The target is ClpS, the ATP-dependent Clp protease adaptor, from Bacteroidota (possibly one domain of it): MDSNYTSRPQKISSEDTDNQRQASLVLHNDDTNTFDYVMETLVEVCNHSLTQAEQCATITHYKGKCEVRSGPYYEMKELRYQLISRGLKASVDH

The starting binder is a nanobody: QVQLQESGGGLVQAGGSLRLSCAGSGRSISNSNVAWFRQAPGKEREFVSSIRVGDGATVYRDSVKGRFTIARDNAANAVYLQMNSLKPEDTAVYYCAALNIVDRRQYWGQGTQVTVSS

This is the structural model for those sequences.
């Protein structure tokens, strides 16, 4: 998979340390969204290829959850909000 | 087709309160997940809060948690955002968006301006 990770240098300060901490964005299975909708949302929000989105949707369906992105905690929180606003269930793990 | 109209914006001093309304017409929004977003000039649109259909679960952006409350009123076909303890950084155009769980489309209102003066 090509990385769609976006890294933006920010000023280094003690206040930014928690937001620079690596985190995982995790999609959780739900019974209300179709497979195609989950795939399309992952492409749009997480910058997945169609193949990666299909794999993550499949893993989420059969194993209950799947890491769909990783990166700085601040960025993962913003992506979580986007997934939630589109009706998906998501969390950010550290 | 759902049409959404935001209202309740305006100018308020820091520390004040406003209540925004997101009213649906044409169709009920009782079967829609509803979210509020905001966009300040020169900034990307950002999530503020959401309320899920069914269990009514709410989510808040960290910066507004404890100050803003989202609530659904199905009888009025509306969702409200109560904004307390407003700060100048809350200044933005506020948009509501509804995700209808049947057709899976996200519908947007035109926005309402909130301006918080110091």
């Amino acid at each position: 998979m090509d990385s769609n990770y976006t890294s933006r240098p920010q000023k280094i300060s003690s206040e930014d340390t928690d937001n620079q901490r690596q985190a995982s964005l995790v999609l959780h299975n739900d019974d209300t969204n179709t497979f195609d909708y989950v795939m399309e949302t992952l492409v749009e929000v997480c910058n997945h290829s169609l193949t990666q989105a299909e794999q993550c949707a499949t893993i989420t369906h059969y194993k209950g959850k799947c890491e769909v992105r990783s990166g700085p905690y601040y960025e993962m929180k913003e992506l979580r909000y986007q997934l939630i606003s589109r009706g998906l269930k998501a969390s950010v793990d550290h | 087709q759902v049409q959404l109209q935001e209202s309740g914006g305006g100018l308020v001093q820091a520390g004040g309160s406003l209540r925004l309304s997101c009213a649906g017409s044409g169709r009920s929004i009782s079967n829609s997940n509803v979210a509020w977003f905001r966009q300040a000039p020169g900034k990307e649109r950002e999530f503020v809060s959401s309320i899920r259909v069914g269990d009514g679960a709410t989510v808040y952006r960290d910066s507004v948690k404890g100050r803003f409350t989202i609530a659904r009123d199905n009888a009025a076909n509306a969702v409200y955002l109560q904004m307390n303890s407003l700060k100048p950084e809350d200044t933005a155009v506020y948009y509501c968006a509804a995700l209808n769980i049947v057709d899976r489309r996200q519908y947007w209102g035109q926005g309402t301006q909130v301006t918080v003066s110091s």

The site covers a ClpS helix spanning Lys77 to Arg86, the following loop through Lys89, and a patch around Thr32, Asn33 and Tyr37. The nanobody's framework rests Phe37 and Phe47 on the helix, while its Arg61 and Asp62 form salt bridges with target Glu78 and Lys77.

All structures and outcomes here are computed, and none has been measured. Each mutant alters the incumbent, the best nanobody so far, and its replacements carry forward only if it takes over.

## Mutant 1

Asn33 in CDR1 grazes target Gly87, and Ser50 in CDR2 grazes target Ile84. What follows from changing asparagine 33 to tyrosine and serine 50 to isoleucine?

Prediction: The mutant ranks far worse, with no reliable placement on ClpS. Either larger side chain may crowd the interface.

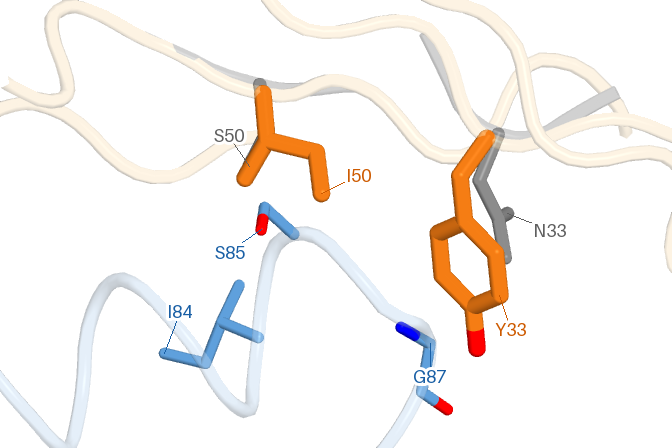
Tyr33 and Ile50 overlaid on the earlier pose near target Ile84 and Gly87, with old side chains gray, new ones orange and target residues blue. Here and below, any dashes link polar atoms that lie close in one sampled model; the discussion ignores those that don't recur across predictions.

## Mutant 2

Arg104 in CDR3 hydrogen-bonds to the target's Thr32 backbone and Asn33, and leans on its Tyr37. What if we change arginine 104 to tyrosine and, beside target Gly87, asparagine 33 to aspartate?

Prediction: Binding is far less likely, by the model. The pose is uncertain, perhaps for want of arginine's hydrogen bonds.

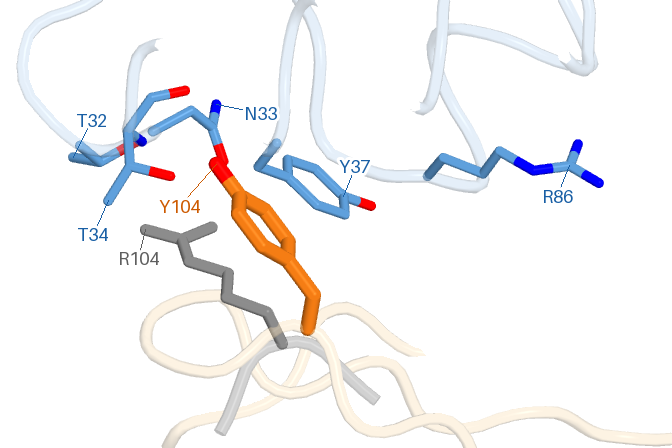
Tyr104 overlaid on the earlier pose near target Thr32, Asn33 and Tyr37.

## Mutant 3

Val59 in CDR2 sits against target Tyr81 and Ile84, and binder Ser50 brushes the latter. How about valine 59 to isoleucine with serine 50 to leucine?

Prediction: The pair comes out far behind, without a dependable pose. Room beside the helix may be limited.

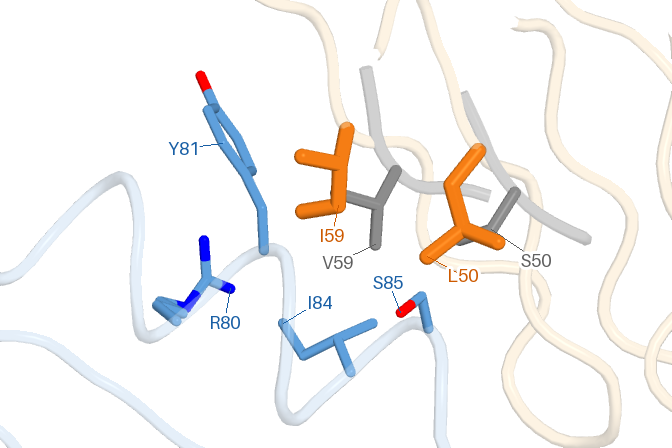
Ile59 and Leu50 near target Tyr81, Ile84 and Ser85.

## Mutant 4

Val53 in CDR2 makes no lasting contact with ClpS. Does changing valine 53 to glycine matter?

Prediction: It ranks better and becomes the incumbent. Gly53 makes no lasting contact either, so contacts cannot explain the gain.

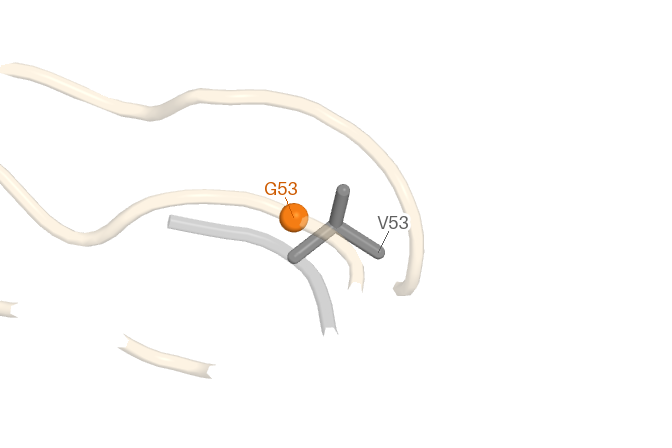
Valine 53 to glycine, with no target residue nearby.

## Mutant 5

In CDR3, neither Ile101 nor Arg105 consistently touches the target. What about isoleucine 101 to glycine and arginine 105 to serine?

Prediction: This mutant comes out ahead, and both replacements stay. Neither adds a stable contact, leaving the cause unclear.

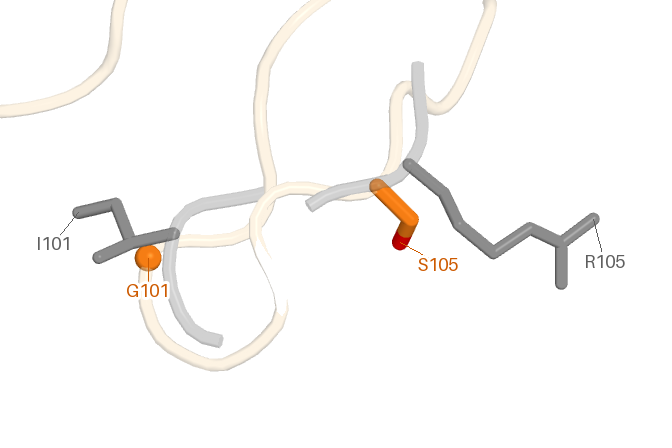
Gly101 and Ser105, with no target residue nearby.

## Mutant 6

Arg52 in CDR2 lies against target Lys89, bringing two positive charges together. What does arginine 52 to tyrosine do?

Prediction: The ranking is about level, so the incumbent stays. Tyr52 contacts the target's Ile84 and Gly87 through Lys89, hydrogen-bonding to the Leu88 backbone. Binder Asp55 also gains a salt bridge to target Lys89, yet these additions bring no clear advantage.

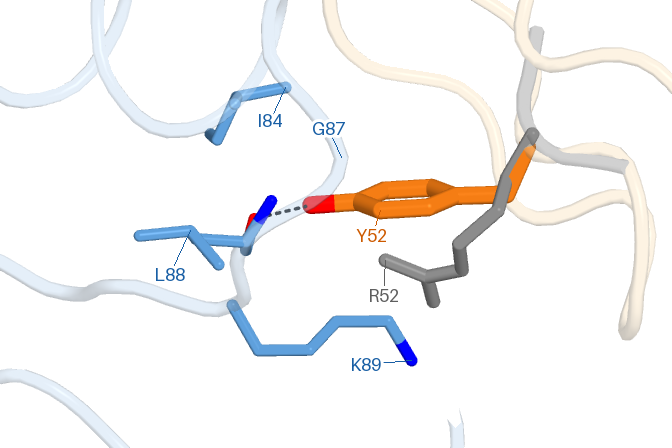
Tyr52 beside target Ile84, Gly87, Leu88 and Lys89.

## Mutant 7

Binder Val59 still rests on target Tyr81 and Ile84. How does valine 59 to phenylalanine fare?

Prediction: It is far less likely to bind, by the model. The nanobody docks differently, with Phe59 against target Arg86 and Gly87. The ring probably cannot fit where valine does.

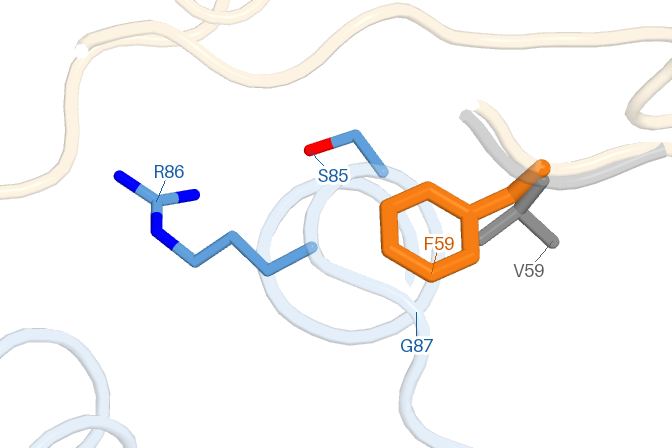
Phe59 near target Ser85, Arg86 and Gly87, with the old binder overlaid on the new pose.

## Mutant 8

Leu99 in CDR3 contacts target Arg86, while binder Arg52 adjoins target Lys89. What comes of arginine 52 to leucine plus leucine 99 to methionine?

Prediction: They rank far worse. With no trustworthy pose, contacts cannot tell us which replacement is responsible.

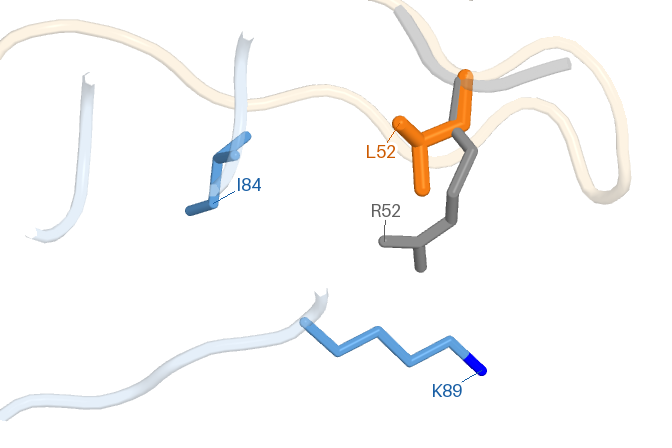
Leu52 overlaid on the earlier pose near target Ile84 and Lys89.

## Mutant 9

At those same contacts with target Lys89 and Arg86, what about arginine 52 to lysine and leucine 99 to isoleucine?

Prediction: The mutant comes out behind. Lys52 hydrogen-bonds to the backbone of target Gly87, binder Asn33 settles against that glycine, and Ile99 still meets target Arg86. Charge is conserved, so side-chain shape may matter.

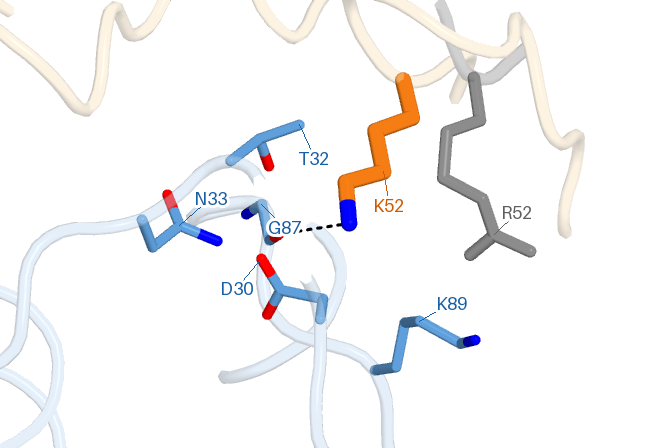
Lys52 near target Thr32, Gly87 and Lys89.

## Mutant 10

Ala57 in CDR2 and Asn100 in CDR3 have no regular partners on ClpS. What happens with alanine 57 to glutamate and asparagine 100 to isoleucine?

Prediction: Binding is more likely, by the model, making this the incumbent. Glu57 just reaches target Lys89, Ile100 has no regular partner, and binder Arg52 and Arg104 pick up hydrogen bonds to target Thr32. Extra negative charge near the lysine may help, though neither replacement is tested alone.

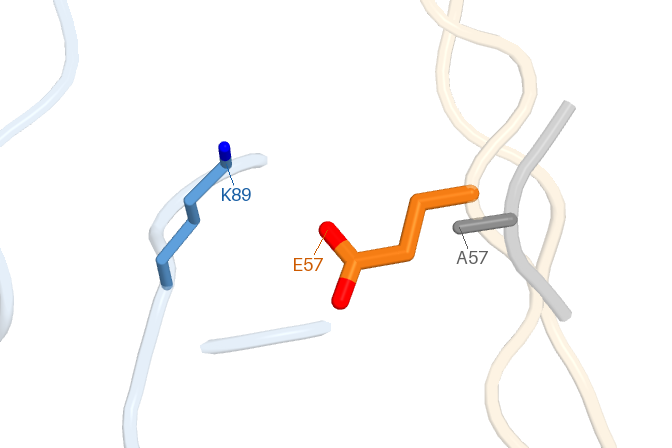
Glu57 near target Lys89.

## Mutant 11

Binder Arg52 now hydrogen-bonds to target Thr32 and Gly87, and binder Arg104 to target Thr32 and Asn33. What if we combine arginine 52 to leucine with arginine 104 to lysine?

Prediction: The combination ranks far worse, and its placement is unresolved. Leucine's side chain cannot hydrogen-bond and lysine lacks arginine's broad tip, so this polar network may be lost.

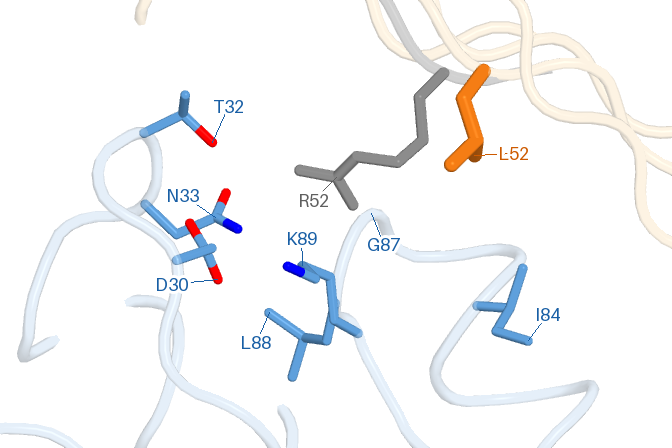
Leu52 near target Thr32, Gly87 and Lys89.

## Mutant 12

Binder Arg52 links target Thr32 and Gly87, while binder Val59 touches target Ile84. How do arginine 52 to isoleucine and valine 59 to glutamate perform?

Prediction: They fall far behind. Glu59 keeps the contact and adds a salt bridge to target Arg80, but Ile52 disengages and binder Arg104 loses its bond to target Thr32. The losses seem to outweigh the new bridge.

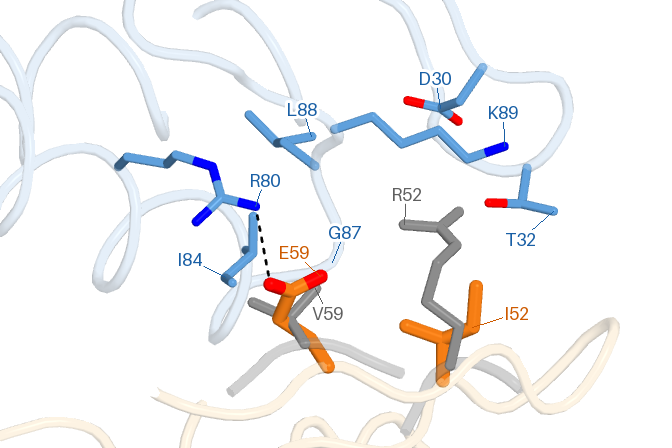
Ile52 and Glu59 with target Thr32, Arg80, Ile84 and Lys89.

## Mutant 13

Binder Arg104 spans target Thr32, Asn33 and Tyr37. What is the effect of arginine 104 to glycine?

Prediction: It ranks worse. Both hydrogen bonds vanish and Gly104 only skims target Tyr37, suggesting that arginine's reach and polar tip help anchor CDR3.

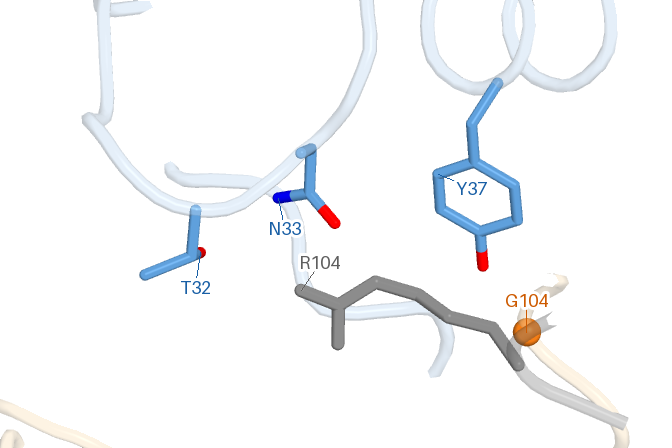
Gly104 with target Thr32, Asn33 and Tyr37.

## Mutant 14

Binder Ser50 brushes target Ile84, and binder Leu99 meets target Arg86. What about serine 50 to asparagine and leucine 99 to lysine?

Prediction: It is roughly a tie, and neither is kept. Asn50 rests on target Ile84 and Lys99 on target Tyr37. Binder Asn33 and Ala35 gain contacts around the helix end, perhaps offset by the lost bond between binder Arg52 and target Thr32.

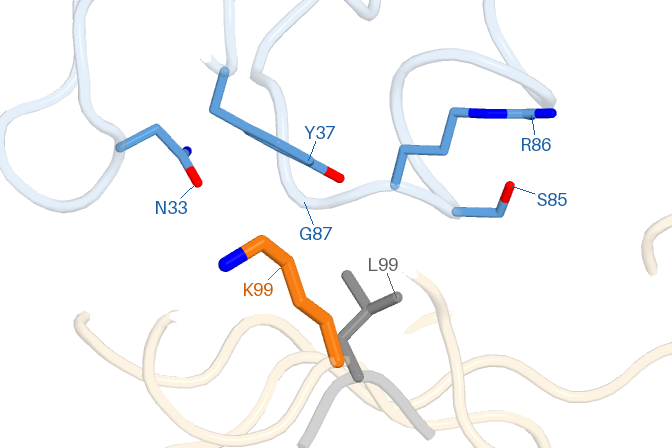
Lys99 near target Tyr37 and Arg86.

## Mutant 15

Asp55 in CDR2 forms a salt bridge with target Lys89, and binder Arg104 bonds to target Thr32 and Asn33. Where do aspartate 55 to serine and arginine 104 to phenylalanine lead?

Prediction: The mutant is far less likely to bind, by the model, and no convincing pose emerges. Removing two polar anchors together is a plausible cause.

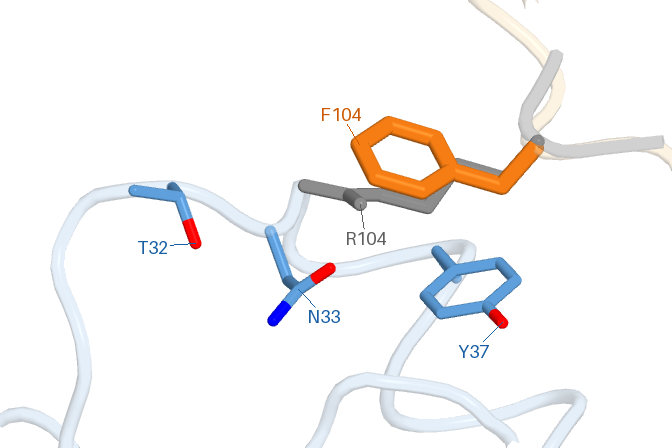
Phe104 overlaid on the earlier pose near target Thr32, Asn33 and Tyr37.

## Mutant 16

Ala35 in CDR1 lightly touches target Ser85, while binder Arg52 contacts target Thr32, Gly87 and Lys89. How about alanine 35 to arginine with arginine 52 to glutamine?

Prediction: This ranks far worse, with an uncertain pose. Arg35 may crowd the helix, and Gln52 may be too short to preserve the hydrogen bonds.

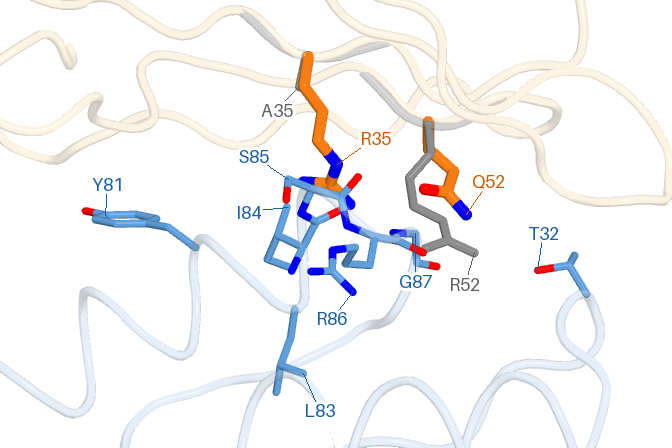
Arg35 and Gln52 overlaid on the earlier pose near target Thr32, Ser85 and Gly87.

## Mutant 17

Binder Arg52 bonds to target Thr32 and Gly87, and binder Leu99 leans on target Arg86. What results from arginine 52 to tyrosine and leucine 99 to phenylalanine?

Prediction: The pair comes out far behind. In a shifted pose, Tyr52 meets target Leu88 and Lys89, and Phe99 meets target Asn33, Tyr37 and Gly87. New salt bridges form, but binder Phe47 leaves target Ser85 and binder Arg104 loses its bond to target Thr32. Phe99 may force the shift, although tyrosine's earlier tie involves a different incumbent.

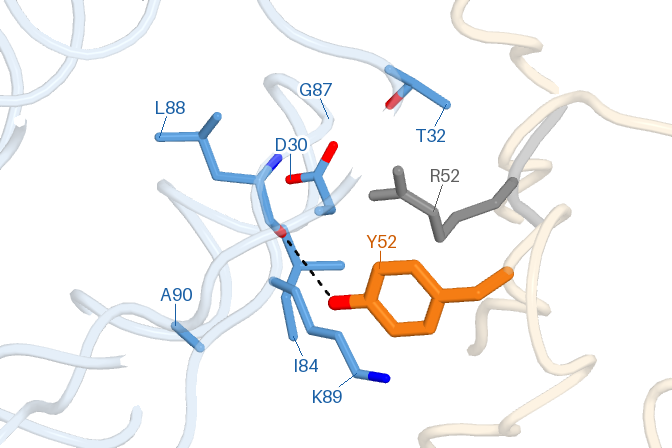
Tyr52 near target Gly87, Leu88 and Lys89.

## What ClpS wants from a binder

The best design is mutant 10, which ranks far better than the start. It carries valine 53 to glycine, alanine 57 to glutamate, asparagine 100 to isoleucine, isoleucine 101 to glycine and arginine 105 to serine.

Its sequence is: QVQLQESGGGLVQAGGSLRLSCAGSGRSISNSNVAWFRQAPGKEREFVSSIRGGDGETVYRDSVKGRFTIARDNAANAVYLQMNSLKPEDTAVYYCAALIGVDRSQYWGQGTQVTVSS

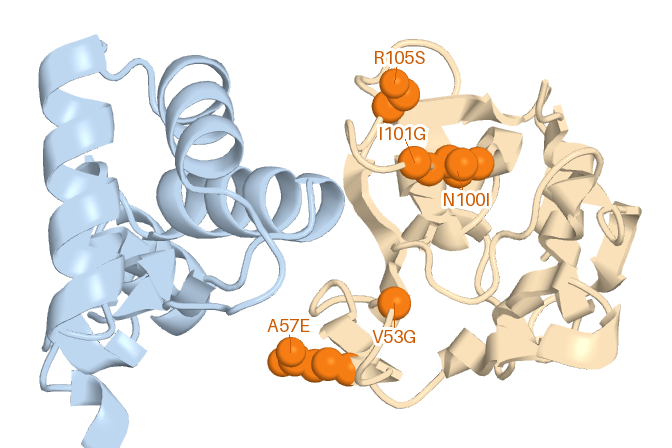
The final complex, with ClpS pale blue, the nanobody pale orange and changed side chains as orange spheres.

The predictions favor preserving the central contacts and adjusting loop positions that scarcely touch ClpS. On the helix, the modelled binder uses aromatic Phe37 and Phe47 around target Ser85, with charged Arg61 and Asp62 opposite target Glu78 and Lys77, though none of these four is varied. Compact Val59 suits target Ile84, and aliphatic Leu99 suits the flank of target Arg86.

Beyond the helix, they favor a long hydrogen-bond donor, arginine, at binder position 104, and arginine or possibly tyrosine at 52. Acidic residues at binder positions 55 and 57 appear to complement target Lys89.

They argue against a phenyl ring at binder position 59 and against stripping the side chain from 104. Less certainly, since the evidence comes from paired replacements, they also disfavor bulky residues at 33 and 35, large hydrophobic ones at 50, aliphatic ones at 52 and a ring at 99.